This page follows a three-helix minibinder as it is edited against a bacterial protein of the nuclear transport factor 2 family. Everything said here about structure and binding is computed, not measured.

Target sequence: MAWYKSTPATTKGRGPMKLKHLLALAVLTTCAWAQNTASARAEDEAAIRKAALDYVEGWYEGNGDRMQAAVHPSLAKRIARTDAATGKTQLQELSAEQLVKYTRDGGGKKTPPAEQVKDVKILDIFQNAATVRAEMAGWVDYMHLAKVDGQWRIVNVLWATKPKK

Starting binder: MTEAQREMERLLERFKRAARRVKRKGEREGLPQKQTLEEVSAVMAEYKARAERLLADNPGSGLTKSDVTMFEMQTWDFVEENFDVN

Here is the predicted structure of the unmutated complex.
Amino acid sequence: MAWYKSTPATTKGRGPMKLKHLLALAVLTTCAWAQNTASARAEDEAAIRKAALDYVEGWYEGNGDRMQAAVHPSLAKRIARTDAATGKTQLQELSAEQLVKYTRDGGGKKTPPAEQVKDVKILDIFQNAATVRAEMAGWVDYMHLAKVDGQWRIVNVLWATKPKK
Amino acid sequence: MTEAQREMERLLERFKRAARRVKRKGEREGLPQKQTLEEVSAVMAEYKARAERLLADNPGSGLTKSDVTMFEMQTWDFVEENFDVN
């Protein structure tokens, strides 16, 4: 290259226009990458929130199909419970299948609509993993989600009951 | 659902009735919360043992260890919903 075309043998040949086009192209390329990244992030946030809400609303509705769609088949849901009489703590576990059954059996339908709490907060998203805090009427669920075969599903829940007051 | 599975469900309903009797006794007699919780804890242990025996006595019935785990979880859920445990 000749970085310049027709002027006297001075430095004007580097074409300020060429530099401006290269800078504009770099800006447009950077904007496209930023837009793609923002769109992918927004899609992930929406899918994570939907899975968490399908879990929460499925529970209150007694909708086992919504619950089943929200959780991975290998879900582990755990709570540490302390026997008030003995002081001994045990870790209780439910599987996806048990949680879906408990949901269909209407375990969550006992909560009147006016008392239902469905506060979903995404705490972090990193690669194919996410952490969500879902506050419900009587407890808090800390959820881990994974993106498996293009779908976000809940794979762990650790929960604790709220104090009664 | 098998007959043994239906019997597990009936066992849960018997647990709930027993737990309600403990609650009403504590209210009627003005018992300390700690004493009422000790009594319902004993009922929970008894009914867990009954659920375990139902599984053991019914091999091949469709009952599994998973059913006993669910039973125990449901007894804890019932007590936390109906008793002051804090």

How does the starting design sit? Its third helix does most of the work, lying against strands of the target. The binder's Trp76 covers the target's Arg81, Thr82, Asp83 and Gln92, while Asp77 and Glu80 form salt bridges with Arg81. Nearby, Met73 meets Gln92 and Leu94, Met70 and Gln74 reach Tyr102, and Ser66 hydrogen-bonds to Gln98. Helix 2 adds a smaller patch, with Leu37 and Glu38 against Ala84 and Ala85, and Ser41 bonded to Asp83. On helix 1, Lys16 sits close to the target's Lys110, a pairing of like charges.

Each candidate below changes the running best, which at first is this starting design.

### Candidate 1: position 38

What happens with glutamate 38 to tyrosine? On helix 2, Glu38 rests against the target's Ala85.

The swap is predicted to leave binding about where it was, so the running best stays. Tyr38 still rests against Ala85, and the binder's Met73 picks up Ile79. Perhaps a small alanine offers too little surface for a larger ring to exploit.

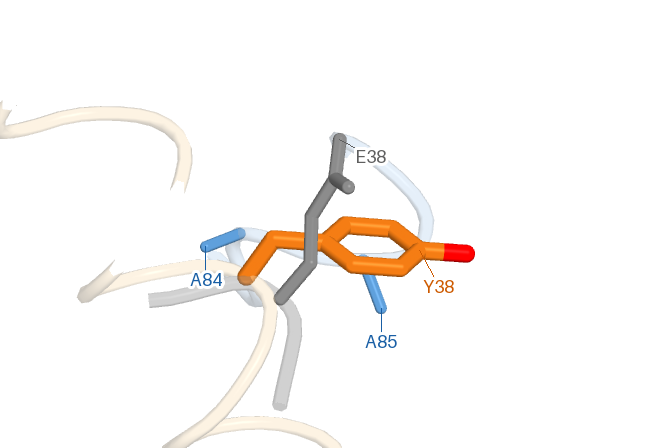
Close-up of glutamate 38 to tyrosine near the target's Ala84 and Ala85, with the old side chain gray, the new one orange and the target's residues blue. Here and below, any dashes link polar atoms that lie close in one sampled model; a bond that most other predictions lack is treated as absent in the text.

### Candidate 2: positions 41, 66 and 73

Can three swaps work together: serine 41 to threonine, serine 66 to proline and methionine 73 to phenylalanine? Ser41 hydrogen-bonds to the target's Asp83, Ser66 bonds to Gln98 through both backbone and side chain, and Met73 touches Gln92 and Leu94.

Predicted binding is essentially unchanged, and none of the three is kept. Phe73 gains Tyr102 and Trp159, but Thr41 has only faint contact with Asp83 and Ala85, and Pro66 keeps just the backbone bond. The gains and losses may offset each other.

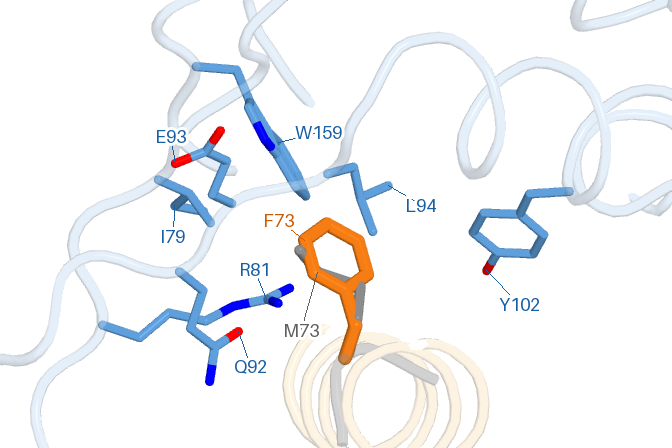
Close-up of methionine 73 to phenylalanine, with the target's Ile79, Arg81, Gln92, Glu93, Leu94, Tyr102 and Trp159 drawn.

### Candidate 3: position 73

What does methionine 73 to phenylalanine do alone? In the running best, Met73 lies mid-helix 3 against the target's Gln92 and Leu94.

This swap is predicted to boost binding, and Phe73 joins the running best. The ring keeps the old contacts and adds Tyr102 and Trp159, while the binder's Thr69 gains a hydrogen bond to Gln98. A likely reason is that an aromatic side chain suits a spot lined by aromatic neighbors.

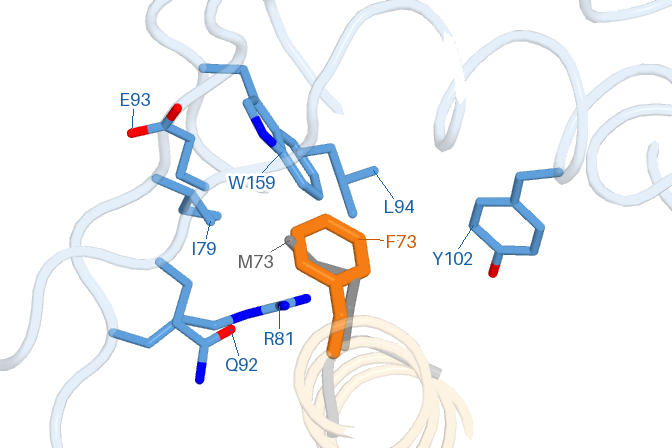
Close-up of methionine 73 to phenylalanine as a single swap, with the target's Ile79, Arg81, Gln92, Glu93, Leu94, Tyr102 and Trp159 drawn.

### Candidate 4: tryptophan 76 to arginine

Could a long, charged side chain replace the tryptophan? Trp76, on helix 3, spreads over the target's Arg81, Thr82, Asp83 and Gln92.

The swap is predicted to diminish binding severely, and the running best keeps Trp76. The model gives no reliable placement for Arg76, so its new contacts can't be read. One plausible cause is the loss of a broad aromatic surface, with a positive charge brought toward Arg81.

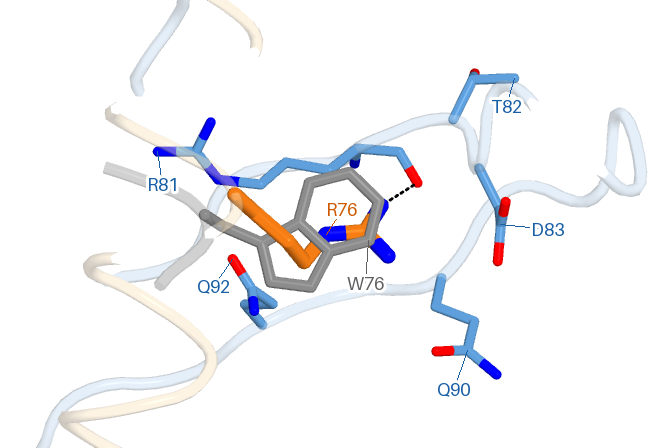
Close-up of tryptophan 76 to arginine, with the target's Arg81, Thr82, Asp83, Gln90 and Gln92 drawn.

### Candidate 5: positions 74, 85 and 86

What of glutamine 74 to phenylalanine, valine 85 to threonine and asparagine 86 to aspartate? Gln74 lies against the target's Tyr102. In the tail, Val85 has no steady contact and Asn86 only grazes Pro163 and Lys164.

Little changes in predicted binding, and the trio is set aside. Phe74 still meets Tyr102, Thr85 grazes Ala84 and Lys164, and Asp86 has no lasting contact. Trp76 gains Gln90, but Asp77 loses its bond to Tyr102 and Glu81 its salt bridge with Lys110. The contacts don't settle how these shifts balance.

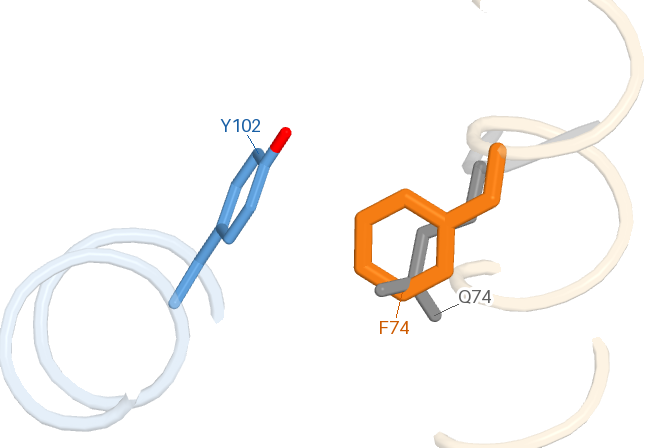
Close-up of glutamine 74 to phenylalanine beside the target's Tyr102.

### Candidate 6: position 24

Does reversing a charge matter in arginine 24 to glutamate? Arg24 sits on helix 1, without steady contact with the target.

Predicted binding holds roughly level, and the swap is not adopted. Glu24 doesn't touch the target either, though the binder's Met70 loses its contact with Gln98. The site is probably too remote for its charge to count for much.

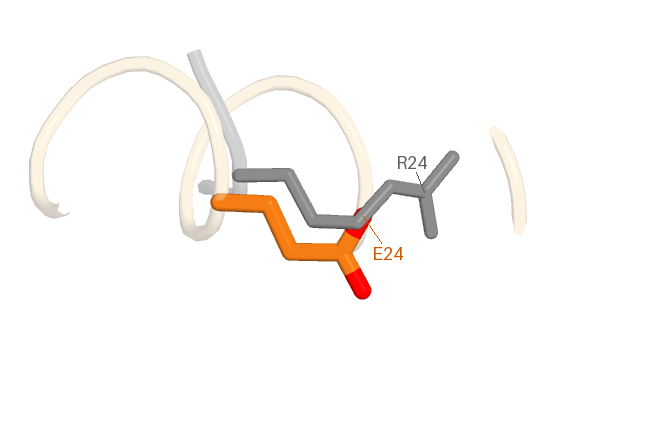
Close-up of arginine 24 to glutamate, where no target residue is close enough to be drawn.

### Candidate 7: glutamate 38 to alanine

What if the side chain at position 38 is trimmed instead? Glu38 again rests against the target's Ala85.

No real change in binding is predicted, and the running best keeps Glu38. Ala38 is too short to hold a steady contact with the target. Since neither trimming nor the earlier tyrosine moves the prediction, this contact probably contributes little.

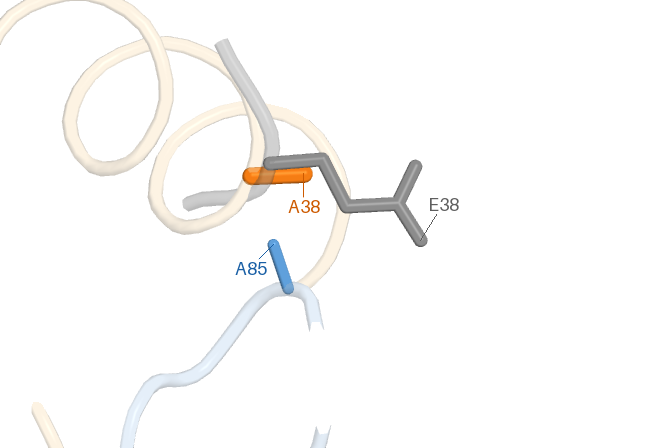
Close-up of glutamate 38 to alanine near the target's Ala85.

### Candidate 8: tryptophan 76 to aspartate

Would a negative charge suit position 76, given the target's Arg81 close by? Trp76 still covers Arg81, Thr82, Asp83 and Gln92.

The swap is predicted to diminish binding, and it is dropped. Asp76 touches Arg81 and Gln92 and hydrogen-bonds to Gln92, while the binder's Glu80 gains Thr161. Even with a favorable charge, a small side chain probably can't replace the tryptophan's broad surface.

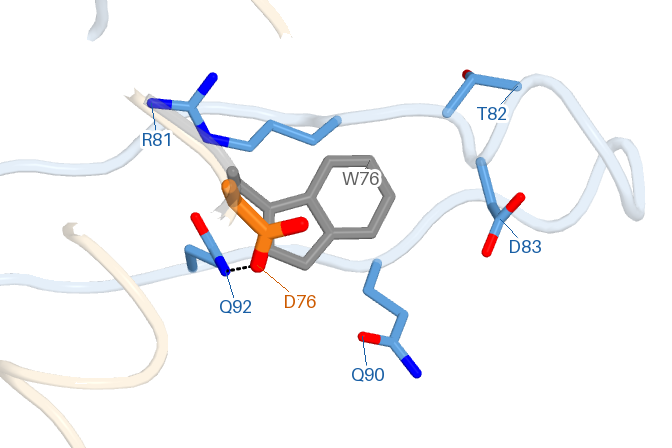
Close-up of tryptophan 76 to aspartate, with the target's Arg81, Thr82, Asp83, Gln90 and Gln92 drawn.

### Candidate 9: positions 73, 76 and 83

Can the aromatic residues trade places, with phenylalanine 73 to tryptophan and tryptophan 76 to phenylalanine, alongside phenylalanine 83 to leucine? Phe73 meets the target's Gln92, Leu94, Tyr102 and Trp159; Trp76 covers Arg81, Thr82, Asp83 and Gln92; Phe83 just grazes Lys164.

A large drop in binding is predicted, and all three swaps are rejected. No reliable contacts can be read for the new residues. Ring size may matter at each site, but the swaps came together, so none can be singled out.

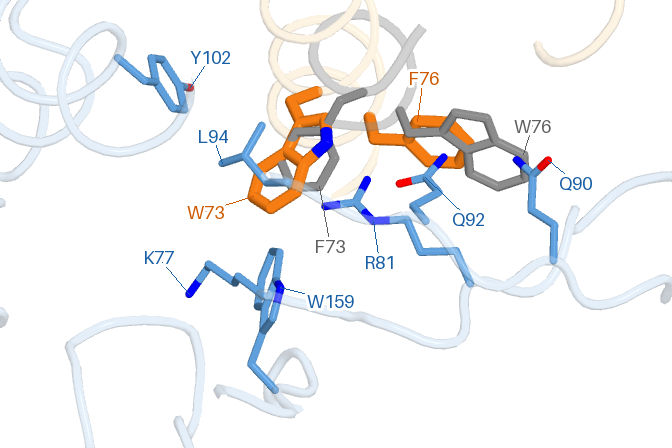
Close-up of phenylalanine 73 to tryptophan and tryptophan 76 to phenylalanine, with the target's Lys77, Arg81, Gln90, Gln92, Leu94, Tyr102 and Trp159 drawn.

### Candidate 10: positions 66, 74, 77 and 80

What do serine 66 to lysine, glutamine 74 to valine, aspartate 77 to glutamate and glutamate 80 to histidine do together? Ser66 bonds to the target's Gln98, Gln74 touches Tyr102, Asp77 engages Arg81 and Tyr102, and Glu80 holds Arg81 in a salt bridge.

The set is predicted to diminish binding, and the running best stands. Lys66 gains a salt bridge with Glu97, Val74 still touches Tyr102, and Glu77 keeps Arg81. His80, however, exchanges Arg81 for Thr161. Losing that salt bridge may hurt, though no swap is isolated.

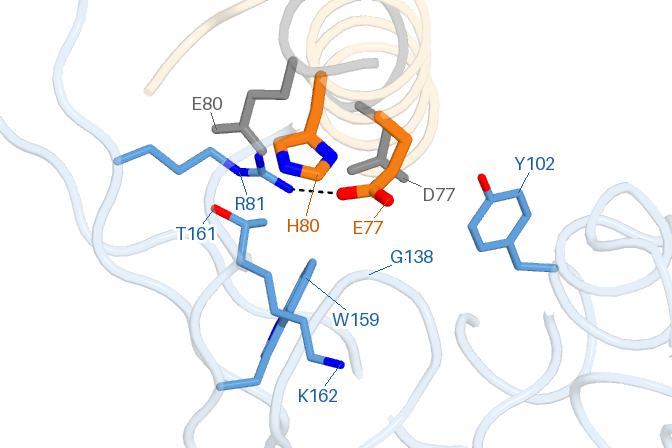
Close-up of glutamate 80 to histidine and aspartate 77 to glutamate, with the target's Arg81, Tyr102, Gly138, Trp159, Thr161 and Lys162 drawn.

### Candidate 11: position 81

Is the salt bridge at position 81 needed, or will glutamate 81 to tyrosine do? Near the end of helix 3, Glu81 pairs with the target's Lys110 and bonds to Lys164 through its backbone.

Predicted binding barely moves, and Glu81 stays. Tyr81 loses the charge pairing but keeps the backbone bond. The salt bridge with Lys110 seems to contribute little overall.

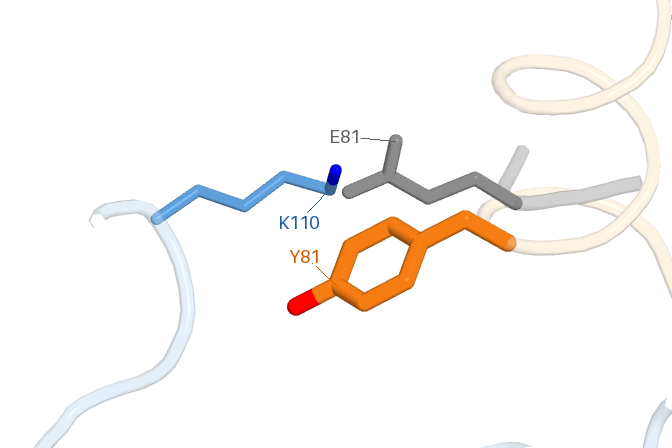
Close-up of glutamate 81 to tyrosine near the target's Lys110.

### Candidate 12: position 69

How much does one methyl group matter in threonine 69 to serine? Thr69, on helix 3, hydrogen-bonds to the target's Gln98.

The prediction is for much the same binding, so the running best is unchanged. Ser69 still bonds to Gln98, probably because it retains the hydroxyl group.

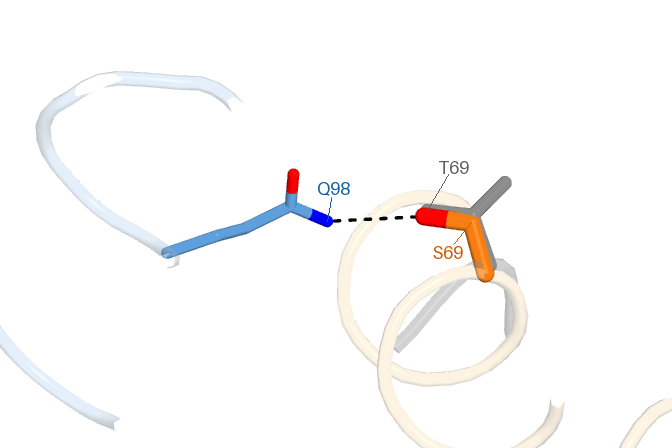
Close-up of threonine 69 to serine near the target's Gln98.

### Candidate 13: positions 74, 77 and 85

What if glutamine 74 to phenylalanine and valine 85 to threonine return, now with aspartate 77 to asparagine? Gln74 touches the target's Tyr102, Asp77 has a salt bridge with Arg81 and a bond to Tyr102, and Val85 lacks steady contact.

Together they are predicted to boost binding, and all three enter the running best. Phe74 meets Tyr102, Asn77 hydrogen-bonds to Arg81, and Thr85 finds no steady partner. Ser66 and Thr69 lose bonds to Gln98, so the contacts don't fully explain the gain. Position 77 may matter, as candidate 5 shared the other two swaps without improving, but it also changed position 86.

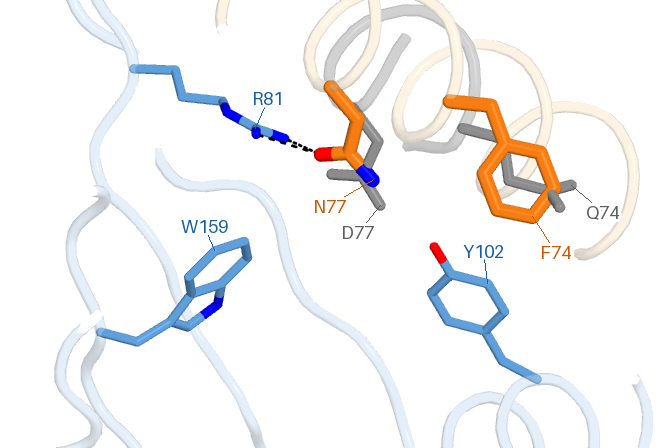
Close-up of aspartate 77 to asparagine and glutamine 74 to phenylalanine, with the target's Arg81, Tyr102 and Trp159 drawn.

### Candidate 14: positions 37, 70, 74 and 80

Can the interface take leucine 37 to glycine, methionine 70 to isoleucine, phenylalanine 74 to leucine and glutamate 80 to aspartate? Leu37 covers the target's Ala84, Met70 meets Leu94 and Gln98, Phe74 touches Tyr102, and Glu80 pairs with Arg81.

Binding is predicted to fall sharply, and none of the four is carried forward. Gly37 has only a trace of contact with Ala84, and Ile70 loses Leu94. Leu74 keeps Tyr102, while Asp80 keeps Arg81 and adds Thr161. The shared loss of nonpolar bulk is a likely cause, but the swaps can't be separated.

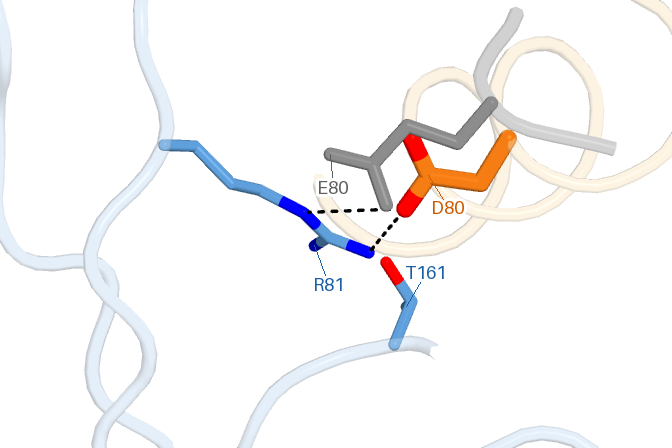
Close-up of glutamate 80 to aspartate, with the target's Arg81 and Thr161 drawn.

### Candidate 15: positions 9, 38 and 86

What comes of glutamate 9 to lysine, glutamate 38 to arginine and asparagine 86 to aspartate? Glu9 has no steady contact, Glu38 rests on the target's Ala85, and Asn86 brushes Pro163.

Binding is predicted to stay nearly the same, and the running best carries on unaltered. Arg38 still meets Ala85, but neither Lys9 nor Asp86 makes steady contact. With so little altered at the interface, a flat result is unsurprising.

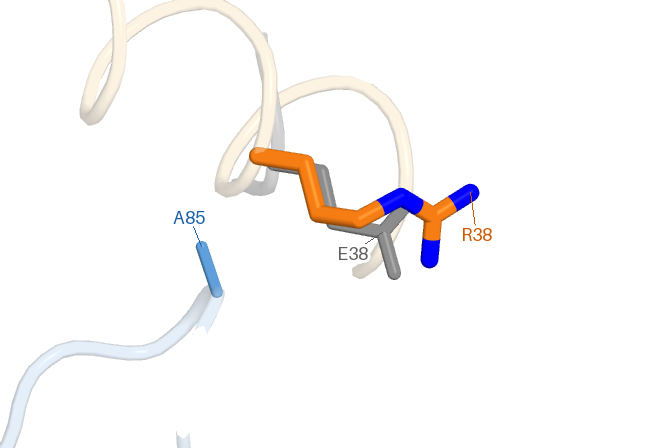
Close-up of glutamate 38 to arginine near the target's Ala85.

### Candidate 16: positions 33, 38, 69 and 86

And glutamine 33 to asparagine, glutamate 38 to arginine, threonine 69 to glutamine and asparagine 86 to aspartate? Gln33 has no steady contact, Glu38 rests on the target's Ala85, Thr69 lightly meets Glu93 and Gln98, and Asn86 brushes Pro163.

The group is predicted to boost binding, and all four swaps are adopted. Gln69 hydrogen-bonds to Gln98 and to the backbone of Glu93. Asp86 now touches Pro163 and forms a salt bridge with Lys164. Arg38 keeps Ala85, and Asn33 stays out of contact. The longer amide at 69 probably helps, since candidate 15 had the swaps at 38 and 86 without a gain, but this isn't isolated.

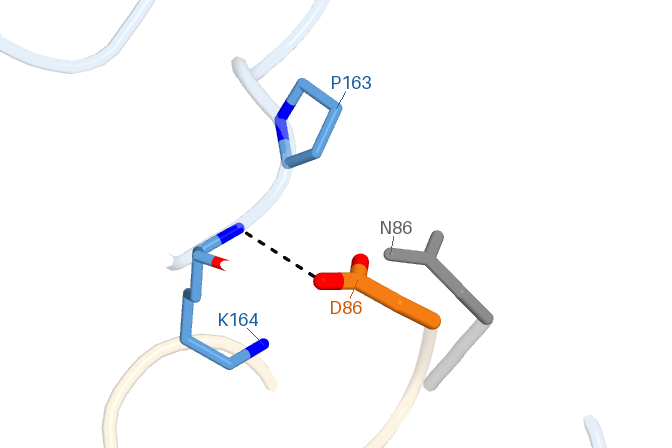
Close-up of asparagine 86 to aspartate, with the target's Pro163 and Lys164 drawn.

### Where does this leave the design?

The last running best is the best design overall, and it is predicted to bind far better than the starting one. It combines the swaps from candidates 3, 13 and 16.

Final binder: MTEAQREMERLLERFKRAARRVKRKGEREGLPNKQTLREVSAVMAEYKARAERLLADNPGSGLTKSDVQMFEFFTWNFVEENFDTD

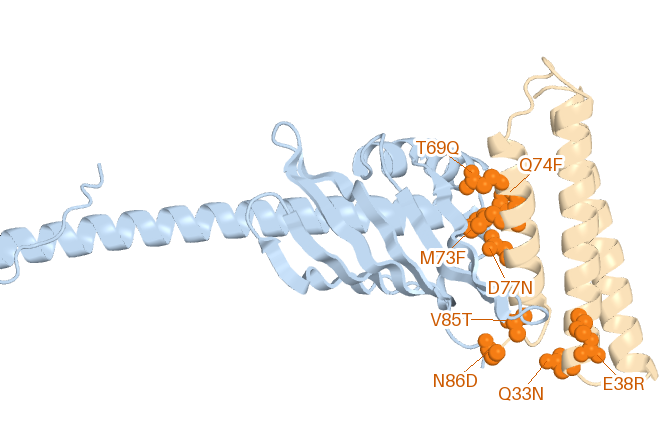
The whole final complex, with the target pale blue, the binder pale orange and the side chains that differ from the start shown as orange spheres.

### What does this target want from a binder?

The predictions favor a third helix that presents broad aromatic side chains. Position 76 calls for tryptophan over Arg81, Thr82, Asp83 and the neighboring glutamines: arginine and aspartate each fare worse there, and phenylalanine does too within a group. Position 73 favors phenylalanine, the clearest single gain, facing Leu94, Tyr102 and Trp159. Phenylalanine at 74 also suits Tyr102, though its own share is unproven.

Around that core, polar residues should match their partners. Glutamate at 80 pairs with Arg81, and asparagine at 77 can bond to the same residue without a charge. Glutamine at 69 can reach Glu93 and Gln98, while aspartate at 86 is useful only when it actually meets Lys164. The support for all four comes from grouped swaps, so it remains tentative.

What is best avoided? Chiefly, giving up the tryptophan at 76. Trimming nonpolar bulk at 37 and 70 also looks risky, though that rests on one grouped candidate. Positions 24 and 38 tolerate change and offer little to gain by themselves, and the salt bridge from position 81 to Lys110 appears dispensable.